Designing a minibinder against a trigger factor domain

The target is the FKBP-type PPIase domain of trigger factor from Desulfosudis oleivorans.

Target sequence: KDAAIIDYQARLDGQPVADLPDEQEFHLRIGSGAIDKTFDQQVVGMTVGETRTFEVTFPETHGSKTLAGNTISFTVTLKSLKEEILP

Starting binder: SRMLVPMLRRMAETLERLVGSGDAPAEEVDRYLSAFEMLRTRTLFRIAREEREAVEGGMSEEERAYFEDLYDQVEEYADQAEALRREFDAR

In silico complex, binder last:
Amino acid sequence: KDAAIIDYQARLDGQPVADLPDEQEFHLRIGSGAIDKTFDQQVVGMTVGETRTFEVTFPETHGSKTLAGNTISFTVTLKSLKEEILP
Amino acid sequence: SRMLVPMLRRMAETLERLVGSGDAPAEEVDRYLSAFEMLRTRTLFRIAREEREAVEGGMSEEERAYFEDLYDQVEEYADQAEALRREFDAR
Repeated sequence: KDAAIIDYQARLDGQPVADLPDEQEFHLRIGSGAIDKTFDQQVVGMTVGETRTFEVTFPETHGSKTLAGNTISFTVTLKSLKEEILP
Repeated sequence: SRMLVPMLRRMAETLERLVGSGDAPAEEVDRYLSAFEMLRTRTLFRIAREEREAVEGGMSEEERAYFEDLYDQVEEYADQAEALRREFDAR
């Protein structure tokens, strides 16, 4: 399994999102769906050094009231990719 | 993450009881799913941060196995919650 080191900023209608504060150099385990499965898919398609802005629409049933039913704009910078270290 | 993963396990267990009872109000189930999702995200971010720190410090094979086990546990609980959400929504 791969991990991506990312910076991201989440915005709803141009405003910071309380449940998703800006993060720097975060270890995102690809496939975990920590934010959302479509988020992971976008990151997999990025090139190291790339900054990409994309939207994620969260289902109405999502646990976070801030996110549920909303479309959140993420600006993500891919800092590096790491393969899982195996013996 | 020592505290967060057990909390997530307990939340998945409570969700199973709520859905399985058949008489929990939809609003209560929705609130619990909300809390579960927030904890899951927080937990995964914490694990990933701790894993990165361990890698930078020279992660041992024992530490690698520890982190893989944590990810496996969170995935298990998330899969359980997803299945319960689908079961509930089908009613």

All structures and binding effects here, however plausible, are computed predictions rather than measurements.

Step 1. On the binder's second helix, Ser34 grazes the target's His62–Ser64 loop, and Arg40 hydrogen-bonds to the backbone of target Gly33. Do tyrosines in place of both strengthen predicted binding? Prediction: no, binding gets much weaker. No reliable pose emerges. The rings may crowd the target's loops, and tyrosine may not reproduce arginine's hydrogen bond.

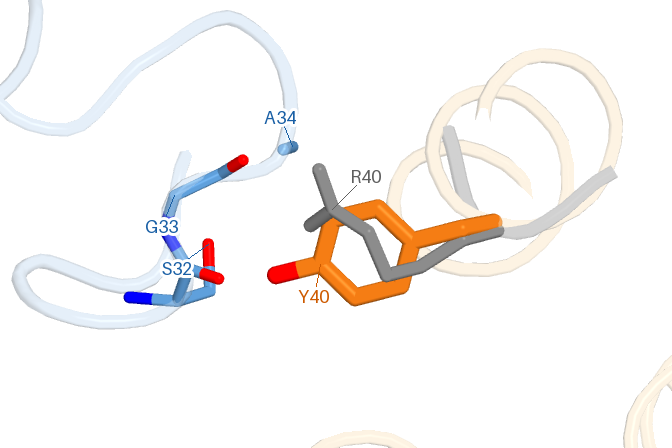
Tyrosine in place of Arg40, overlaid on the earlier pose near Ser32, Gly33 and Ala34, with the old side chain gray, the new one orange and target residues blue. Each close-up shows one of several predicted models, with close polar atoms joined by dashes; only those that persist from model to model count as bonds in the text.

Step 2. Arg52, on the second helix, touches target His27 and hydrogen-bonds to the Glu25 backbone, while Tyr71, on the third, lies against target Arg29. Would methionine in place of Arg52 and valine in place of Tyr71 be an upgrade? Prediction: no, a large downgrade. The binder finds no convincing placement. Valine may be too short to cover Arg29, though either mutation could be responsible.

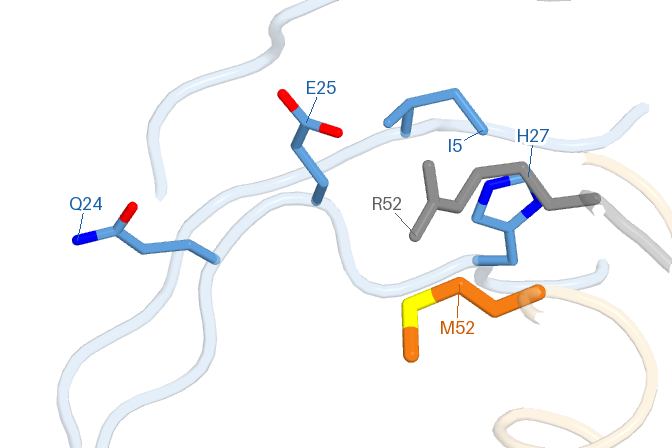
Methionine in place of Arg52, near target Glu25 and His27.

Step 3. Ala48 sits against His27 on a target strand, and Glu82, on the third helix, has no lasting contact. Is a variant with phenylalanine in place of Ala48 and proline in place of Glu82 expected to bind more poorly than the working design? Prediction: yes, far more poorly. Its pose is uncertain. The ring may not fit, and proline tends to disrupt helices.

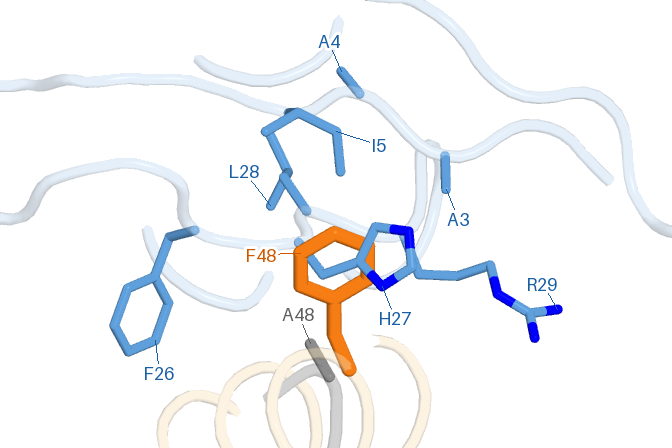
Phenylalanine in place of Ala48, overlaid on the earlier pose near target Phe26, His27 and Leu28.

Step 4. On the third helix, Glu61 only brushes target Pro87, and Arg85 target Thr61. Does glutamine in place of each strengthen predicted binding? Prediction: no, it weakens greatly. No dependable complex forms, which the loss of such faint contacts does not explain.

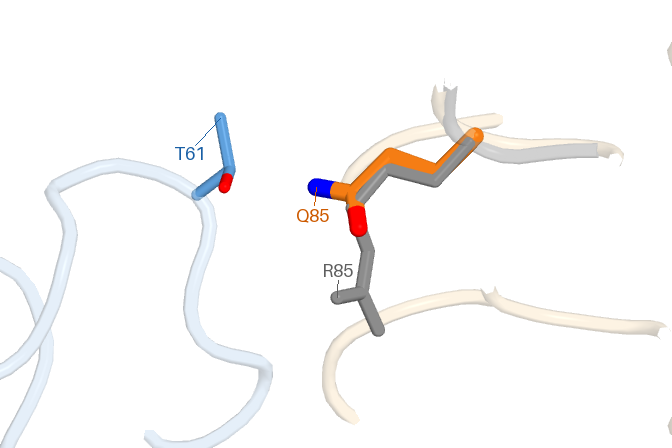
Glutamine in place of Arg85, overlaid on the earlier pose near target Thr61.

Step 5. Arg52 still meets the target's Glu25 backbone and His27. Suppose glutamate goes in place of Arg52: is that an upgrade? Prediction: yes, a large one, and this becomes the working design. Glu52 itself hardly reaches His27, but binder Asp30 now meets target Lys65, Glu82 hydrogen-bonds to target Thr61, and Arg85 rests against that threonine. Reversing the charge seems to let the binder settle differently, with the gains appearing far from the mutation.

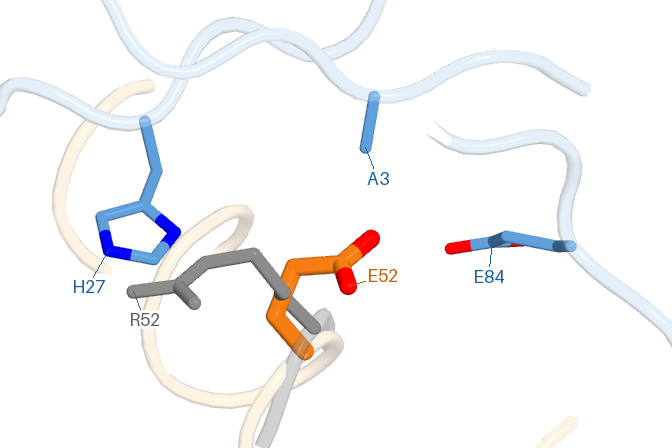
Glutamate in place of Arg52, with the old binder overlaid on the new pose near target Ala3, His27 and Glu84.

Step 6. On the second helix, Asp30 touches target Lys65, and Glu37 lies along target His62 and Gly63. Is it true that asparagine in place of Asp30, with isoleucine in place of Glu37, worsens predicted binding? Prediction: yes, greatly. Both keep their neighbors, and Arg85 gains a hydrogen bond to the His62 backbone, but binder Phe45 leaves target Tyr8, Ala34 and Ile35. Removing two negative charges near Lys65 may be the cost.

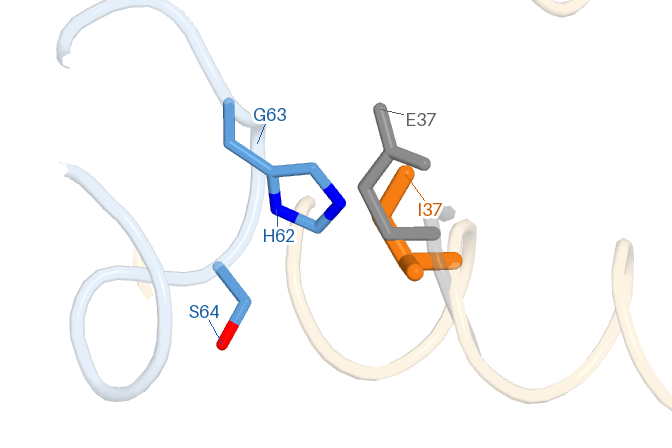
Isoleucine in place of Glu37, beside target His62, Gly63 and Ser64.

Step 7. Also on the second helix, Leu33 rests on target Gly63, and Arg49 on target His27. Do phenylalanine in place of Leu33 and lysine in place of Arg49 strengthen predicted binding? Prediction: yes, and both enter the working design. Each keeps its partner. Binder Glu37 gains a hydrogen bond to the Gly63 backbone, Thr41 meets target Phe26, and Asp89 pairs with target Lys65. A flat ring may suit the exposed backbone at glycine, though the credit is shared. Phe45 loses the same contacts as in step 6, so they appear dispensable.

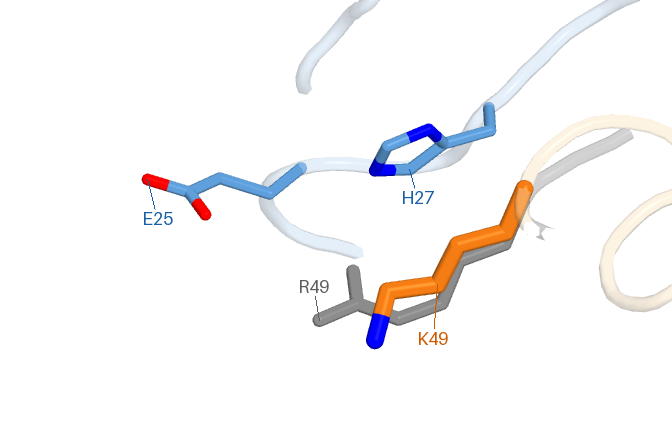
Lysine in place of Arg49, near target Glu25 and His27.

Step 8. Glu52 now touches target Ala3 and hydrogen-bonds to His27, while Glu82 hydrogen-bonds to target Thr61. Would arginine in place of Glu52 and phenylalanine in place of Glu82 be an upgrade? Prediction: no, a steep downgrade. Phe82 scarcely meets Thr61. Arg52 reaches target Ile5 and Ser80 but brings its positive charge close to target Lys82, which loses its salt bridge with binder Glu56. Repulsion plausibly contributes, although either mutation could do harm.

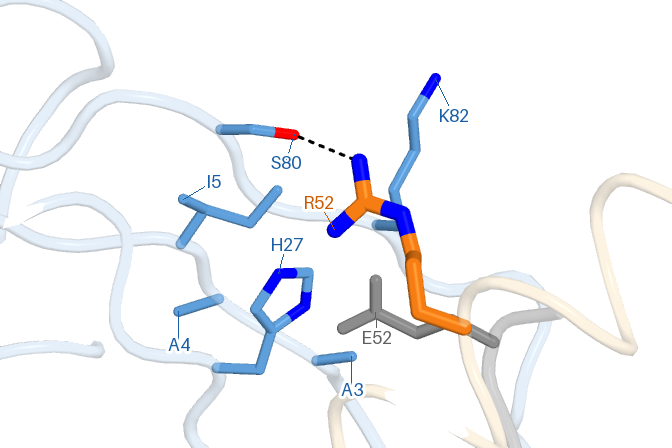
Arginine in place of Glu52, near target Ile5, His27, Ser80 and Lys82.

Step 9. Glu37 hydrogen-bonds to the target's Gly63 backbone, and Glu68, on the third helix, forms salt bridges with target Lys1 and Arg29. Is a variant with arginine in place of Glu37 and phenylalanine in place of Glu68 expected to bind more poorly? Prediction: yes, much more poorly. It has no trustworthy pose. Arginine may be too long or wrongly charged for the loop, and phenylalanine cannot form salt bridges.

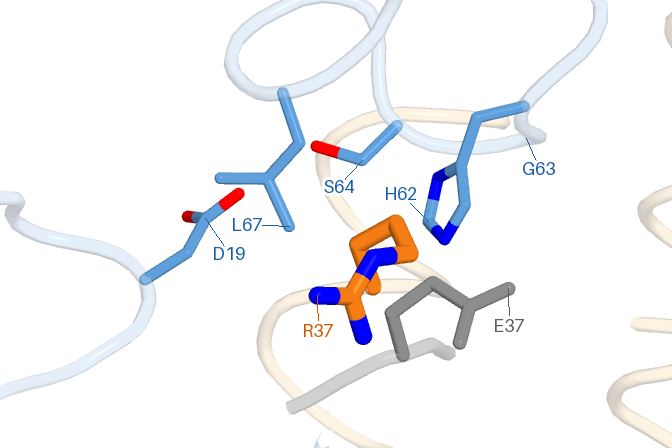
Arginine in place of Glu37, near target Asp19, His62, Gly63 and Ser64.

Step 10. Phe45, on the second helix, lies against target Phe26 and His27, and Glu68 pairs with target Lys1 and Arg29. Do tyrosine in place of Phe45 and glutamine in place of Glu68 strengthen predicted binding? Prediction: no, it stays about the same, and neither is kept. Tyr45 preserves the ring contacts, while Gln68 only skims its former partners. Those salt bridges seem expendable, unless tyrosine offsets their loss.

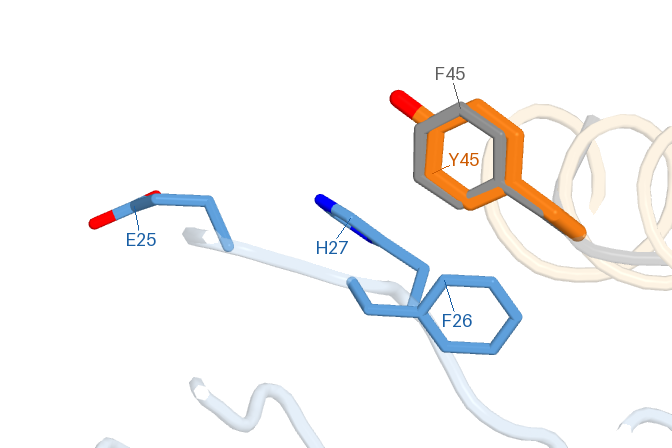
Tyrosine in place of Phe45, beside target Phe26 and His27.

Step 11. Leu44, on the second helix, covers target Ala34, and Glu82 hydrogen-bonds to target Thr61. Suppose alanine goes in place of both: is that an upgrade? Prediction: no, a large downgrade. Ala44 still meets Ala34, but Ala82 hardly reaches Thr61. The binder also loses its contacts from Thr41 to Phe26, Arg64 to Pro87 and Asp89 to Lys65. The shorter side chains probably leave the interface underfilled.

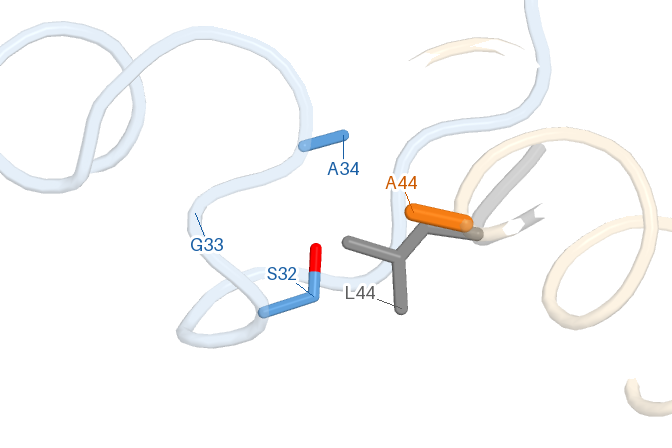
Alanine in place of Leu44, near target Ser32, Gly33 and Ala34.

Step 12. Glu82 both touches and hydrogen-bonds to target Thr61. Is it true that phenylalanine in place of Glu82, by itself, worsens predicted binding? Prediction: yes, considerably. The ring touches Thr61 but cannot make the hydrogen bond. Binder Glu37 also loses its bond to Gly63, and Thr41 its contact with Phe26. In this setting the polar link seems to steady the pose, so this mutation could account for step 8 unaided.

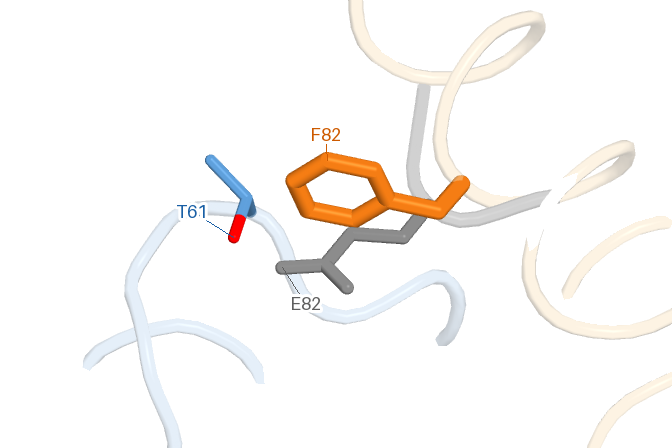
Phenylalanine in place of Glu82, beside target Thr61.

Step 13. Arg40 hydrogen-bonds to the target's backbone at Gly33 and Ala34, and Ala48 sits against target His27. Do glutamine in place of Arg40 and glutamate in place of Ala48 strengthen predicted binding? Prediction: no, it becomes far weaker. No clear pose results. Glutamine may lack arginine's reach, and glutamate may crowd a spot that fits a methyl group.

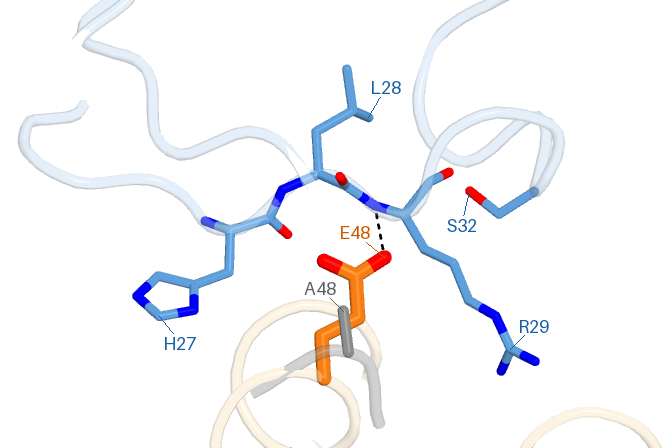
Glutamate in place of Ala48, near target His27, Leu28 and Arg29.

Step 14. Tyr71 lies against target Arg29, and Glu82 bonds to target Thr61. Would lysine in place of each be an upgrade? Prediction: no, a major downgrade. The binder cannot be placed with confidence. Lys71 would bring a positive charge toward Arg29, and Lys82 cannot accept a hydrogen bond, so either could be at fault.

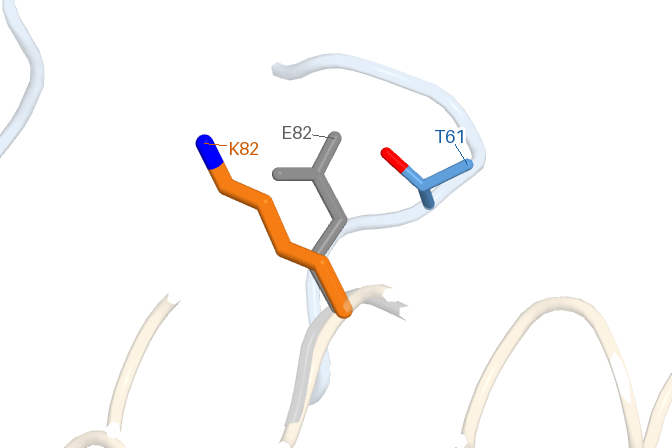
Lysine in place of Glu82, overlaid on the earlier pose near target Thr61.

Step 15. Phe45 touches target Phe26 and His27, and Tyr71 touches target Arg29. Is a variant with tyrosine in place of Phe45 and lysine in place of Tyr71 expected to bind more poorly? Prediction: yes, far more poorly. The pose is again unreliable. Since Tyr45 is tolerated in step 10, suspicion falls on Lys71, which trades a ring for a like charge beside arginine.

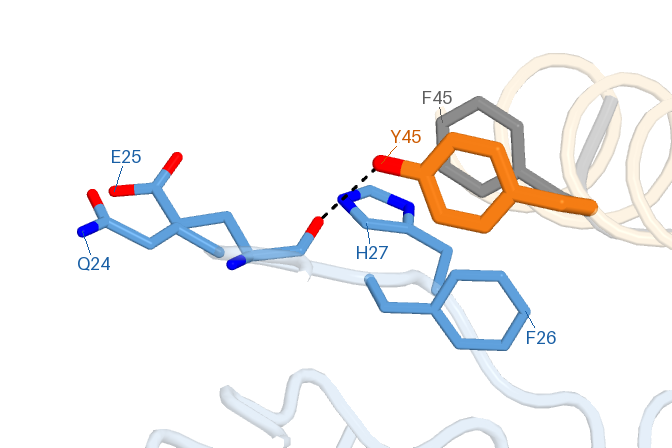
Tyrosine in place of Phe45, near target Glu25, Phe26 and His27.

Step 16. Phe45 rests on the target's Phe26–His27 strand, and Glu82 bonds to target Thr61. Do asparagine in place of Phe45 and phenylalanine in place of Glu82 strengthen predicted binding? Prediction: yes, and both join the working design. Asn45 still touches Phe26 and adds a hydrogen bond to the His27 backbone. Phe82 lies on Thr61, and binder Ser34 gains a bond to target Asp19. Because Phe82 alone is harmful in step 12, Asn45 makes the difference here, probably by satisfying the strand's exposed backbone. Whether it needs Phe82 is untested.

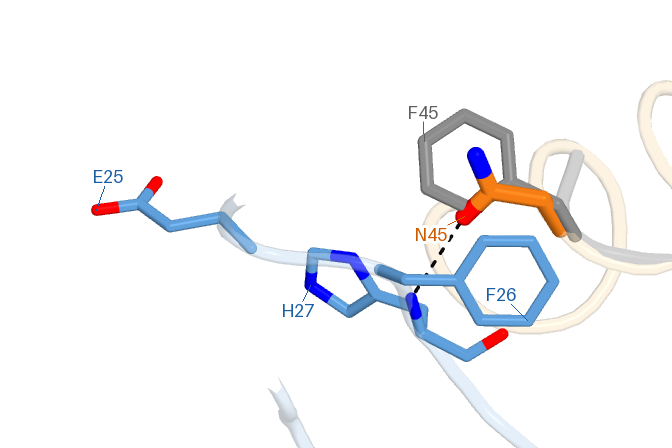
Asparagine in place of Phe45, beside target Phe26 and His27.

Step 17. Arg85 now touches target Gly63 and hydrogen-bonds to its backbone. Suppose glutamine goes in place of Arg85: is that an upgrade? Prediction: no, a sharp downgrade. Gln85 keeps the contact but not the bond. Binder Phe33 and Glu37 leave Gly63, and Phe82 moves there from Thr61. Arginine's long, hydrogen-donating side chain appears to hold this loop against the binder.

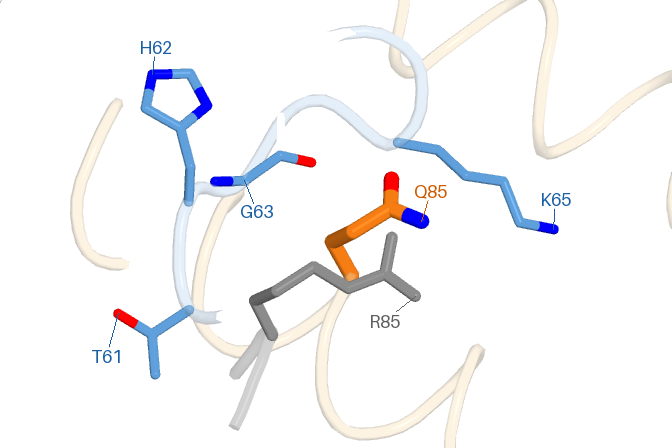
Glutamine in place of Arg85, near target Thr61, His62, Gly63 and Lys65.

Step 18. Tyr71 still lies against target Arg29. Is it true that phenylalanine in place of Tyr71 worsens predicted binding? Prediction: no, binding is comparable, and the working design keeps tyrosine. Phe71 makes the same contact, suggesting that the ring matters more than the hydroxyl. Aromatic faces often pair well with arginine.

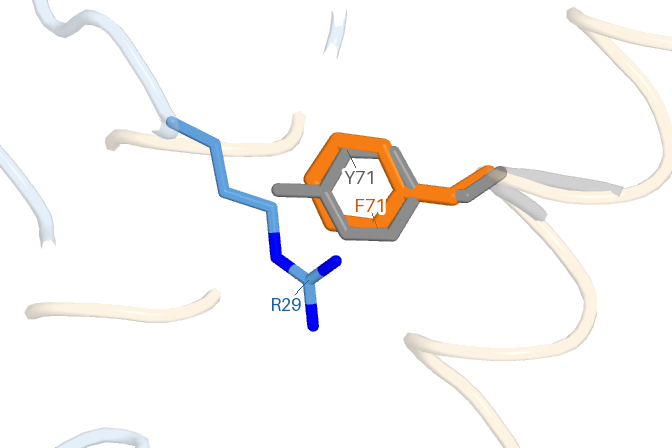
Phenylalanine in place of Tyr71, beside target Arg29.

Step 19. Phe33 rests on target Gly63, and Glu51, on the second helix, forms a salt bridge with target Arg29. Do isoleucine in place of Phe33 and lysine in place of Glu51 strengthen predicted binding? Prediction: no, it weakens greatly, and neither is kept. Ile33 shifts to target Ser64, and Lys51 pairs with target Glu84 instead. Binder Arg40 and Thr41 lose their backbone bonds to Gly33 and Ala34. The new salt bridge apparently cannot repay that displacement, whichever mutation causes it.

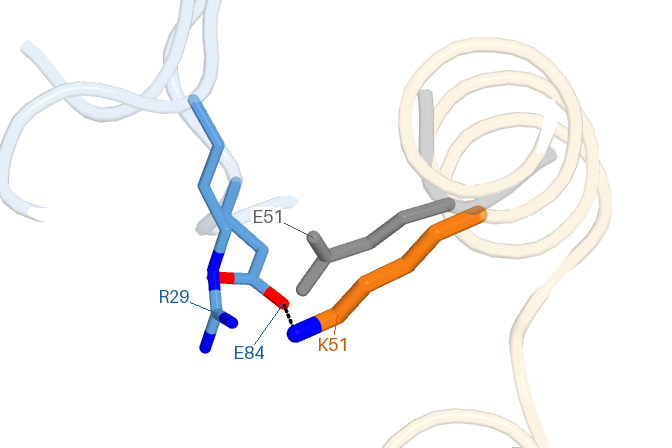
Lysine in place of Glu51, near target Arg29 and Glu84.

The best design is the one from step 16, carrying Phe33, Asn45, Lys49, Glu52 and Phe82. Its interface is confidently modelled, and it is predicted to bind far better than the start.

Final binder: SRMLVPMLRRMAETLERLVGSGDAPAEEVDRYFSAFEMLRTRTLNRIAKEEEEAVEGGMSEEERAYFEDLYDQVEEYADQAFALRREFDAR

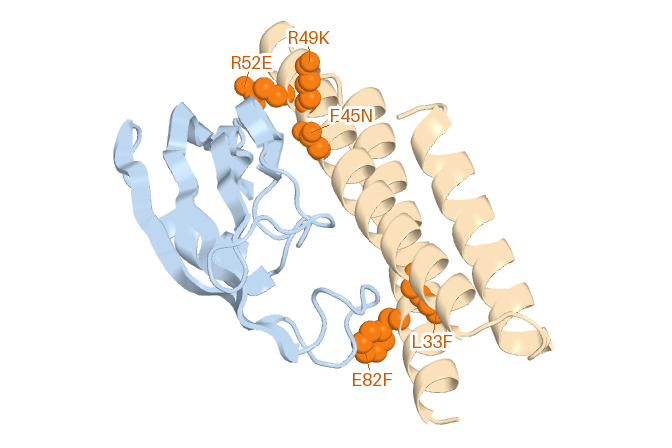
The whole final complex, with the target pale blue, the binder pale orange and side chains that differ from the start as orange spheres.

The predictions favor a binder that hydrogen-bonds to the target's exposed backbone: Arg40 and Thr41 at the Gly33–Ala34 loop, Asn45 at His27, and Arg85 at Gly63. They also favor acidic side chains facing the target's basic ones, with Asp30 at Lys65, Glu51 at Arg29, and Glu52 and Glu56 at Lys82. Glu68 also pairs with Arg29 but seems less important.

Packing comes from Phe33 and Glu37 on the loop around target Gly63, Leu44 on Ala34, a small Ala48 and Lys49 on His27, and an aromatic ring at position 71 on Arg29. Position 82 meets target Thr61, with phenylalanine there favored only alongside Asn45.

The predictions argue against shortening Arg85. Less firmly, because the mutations come in pairs, they discourage replacing Arg40, enlarging Ala48, and putting positive charge at binder positions 37, 51, 52 or 71.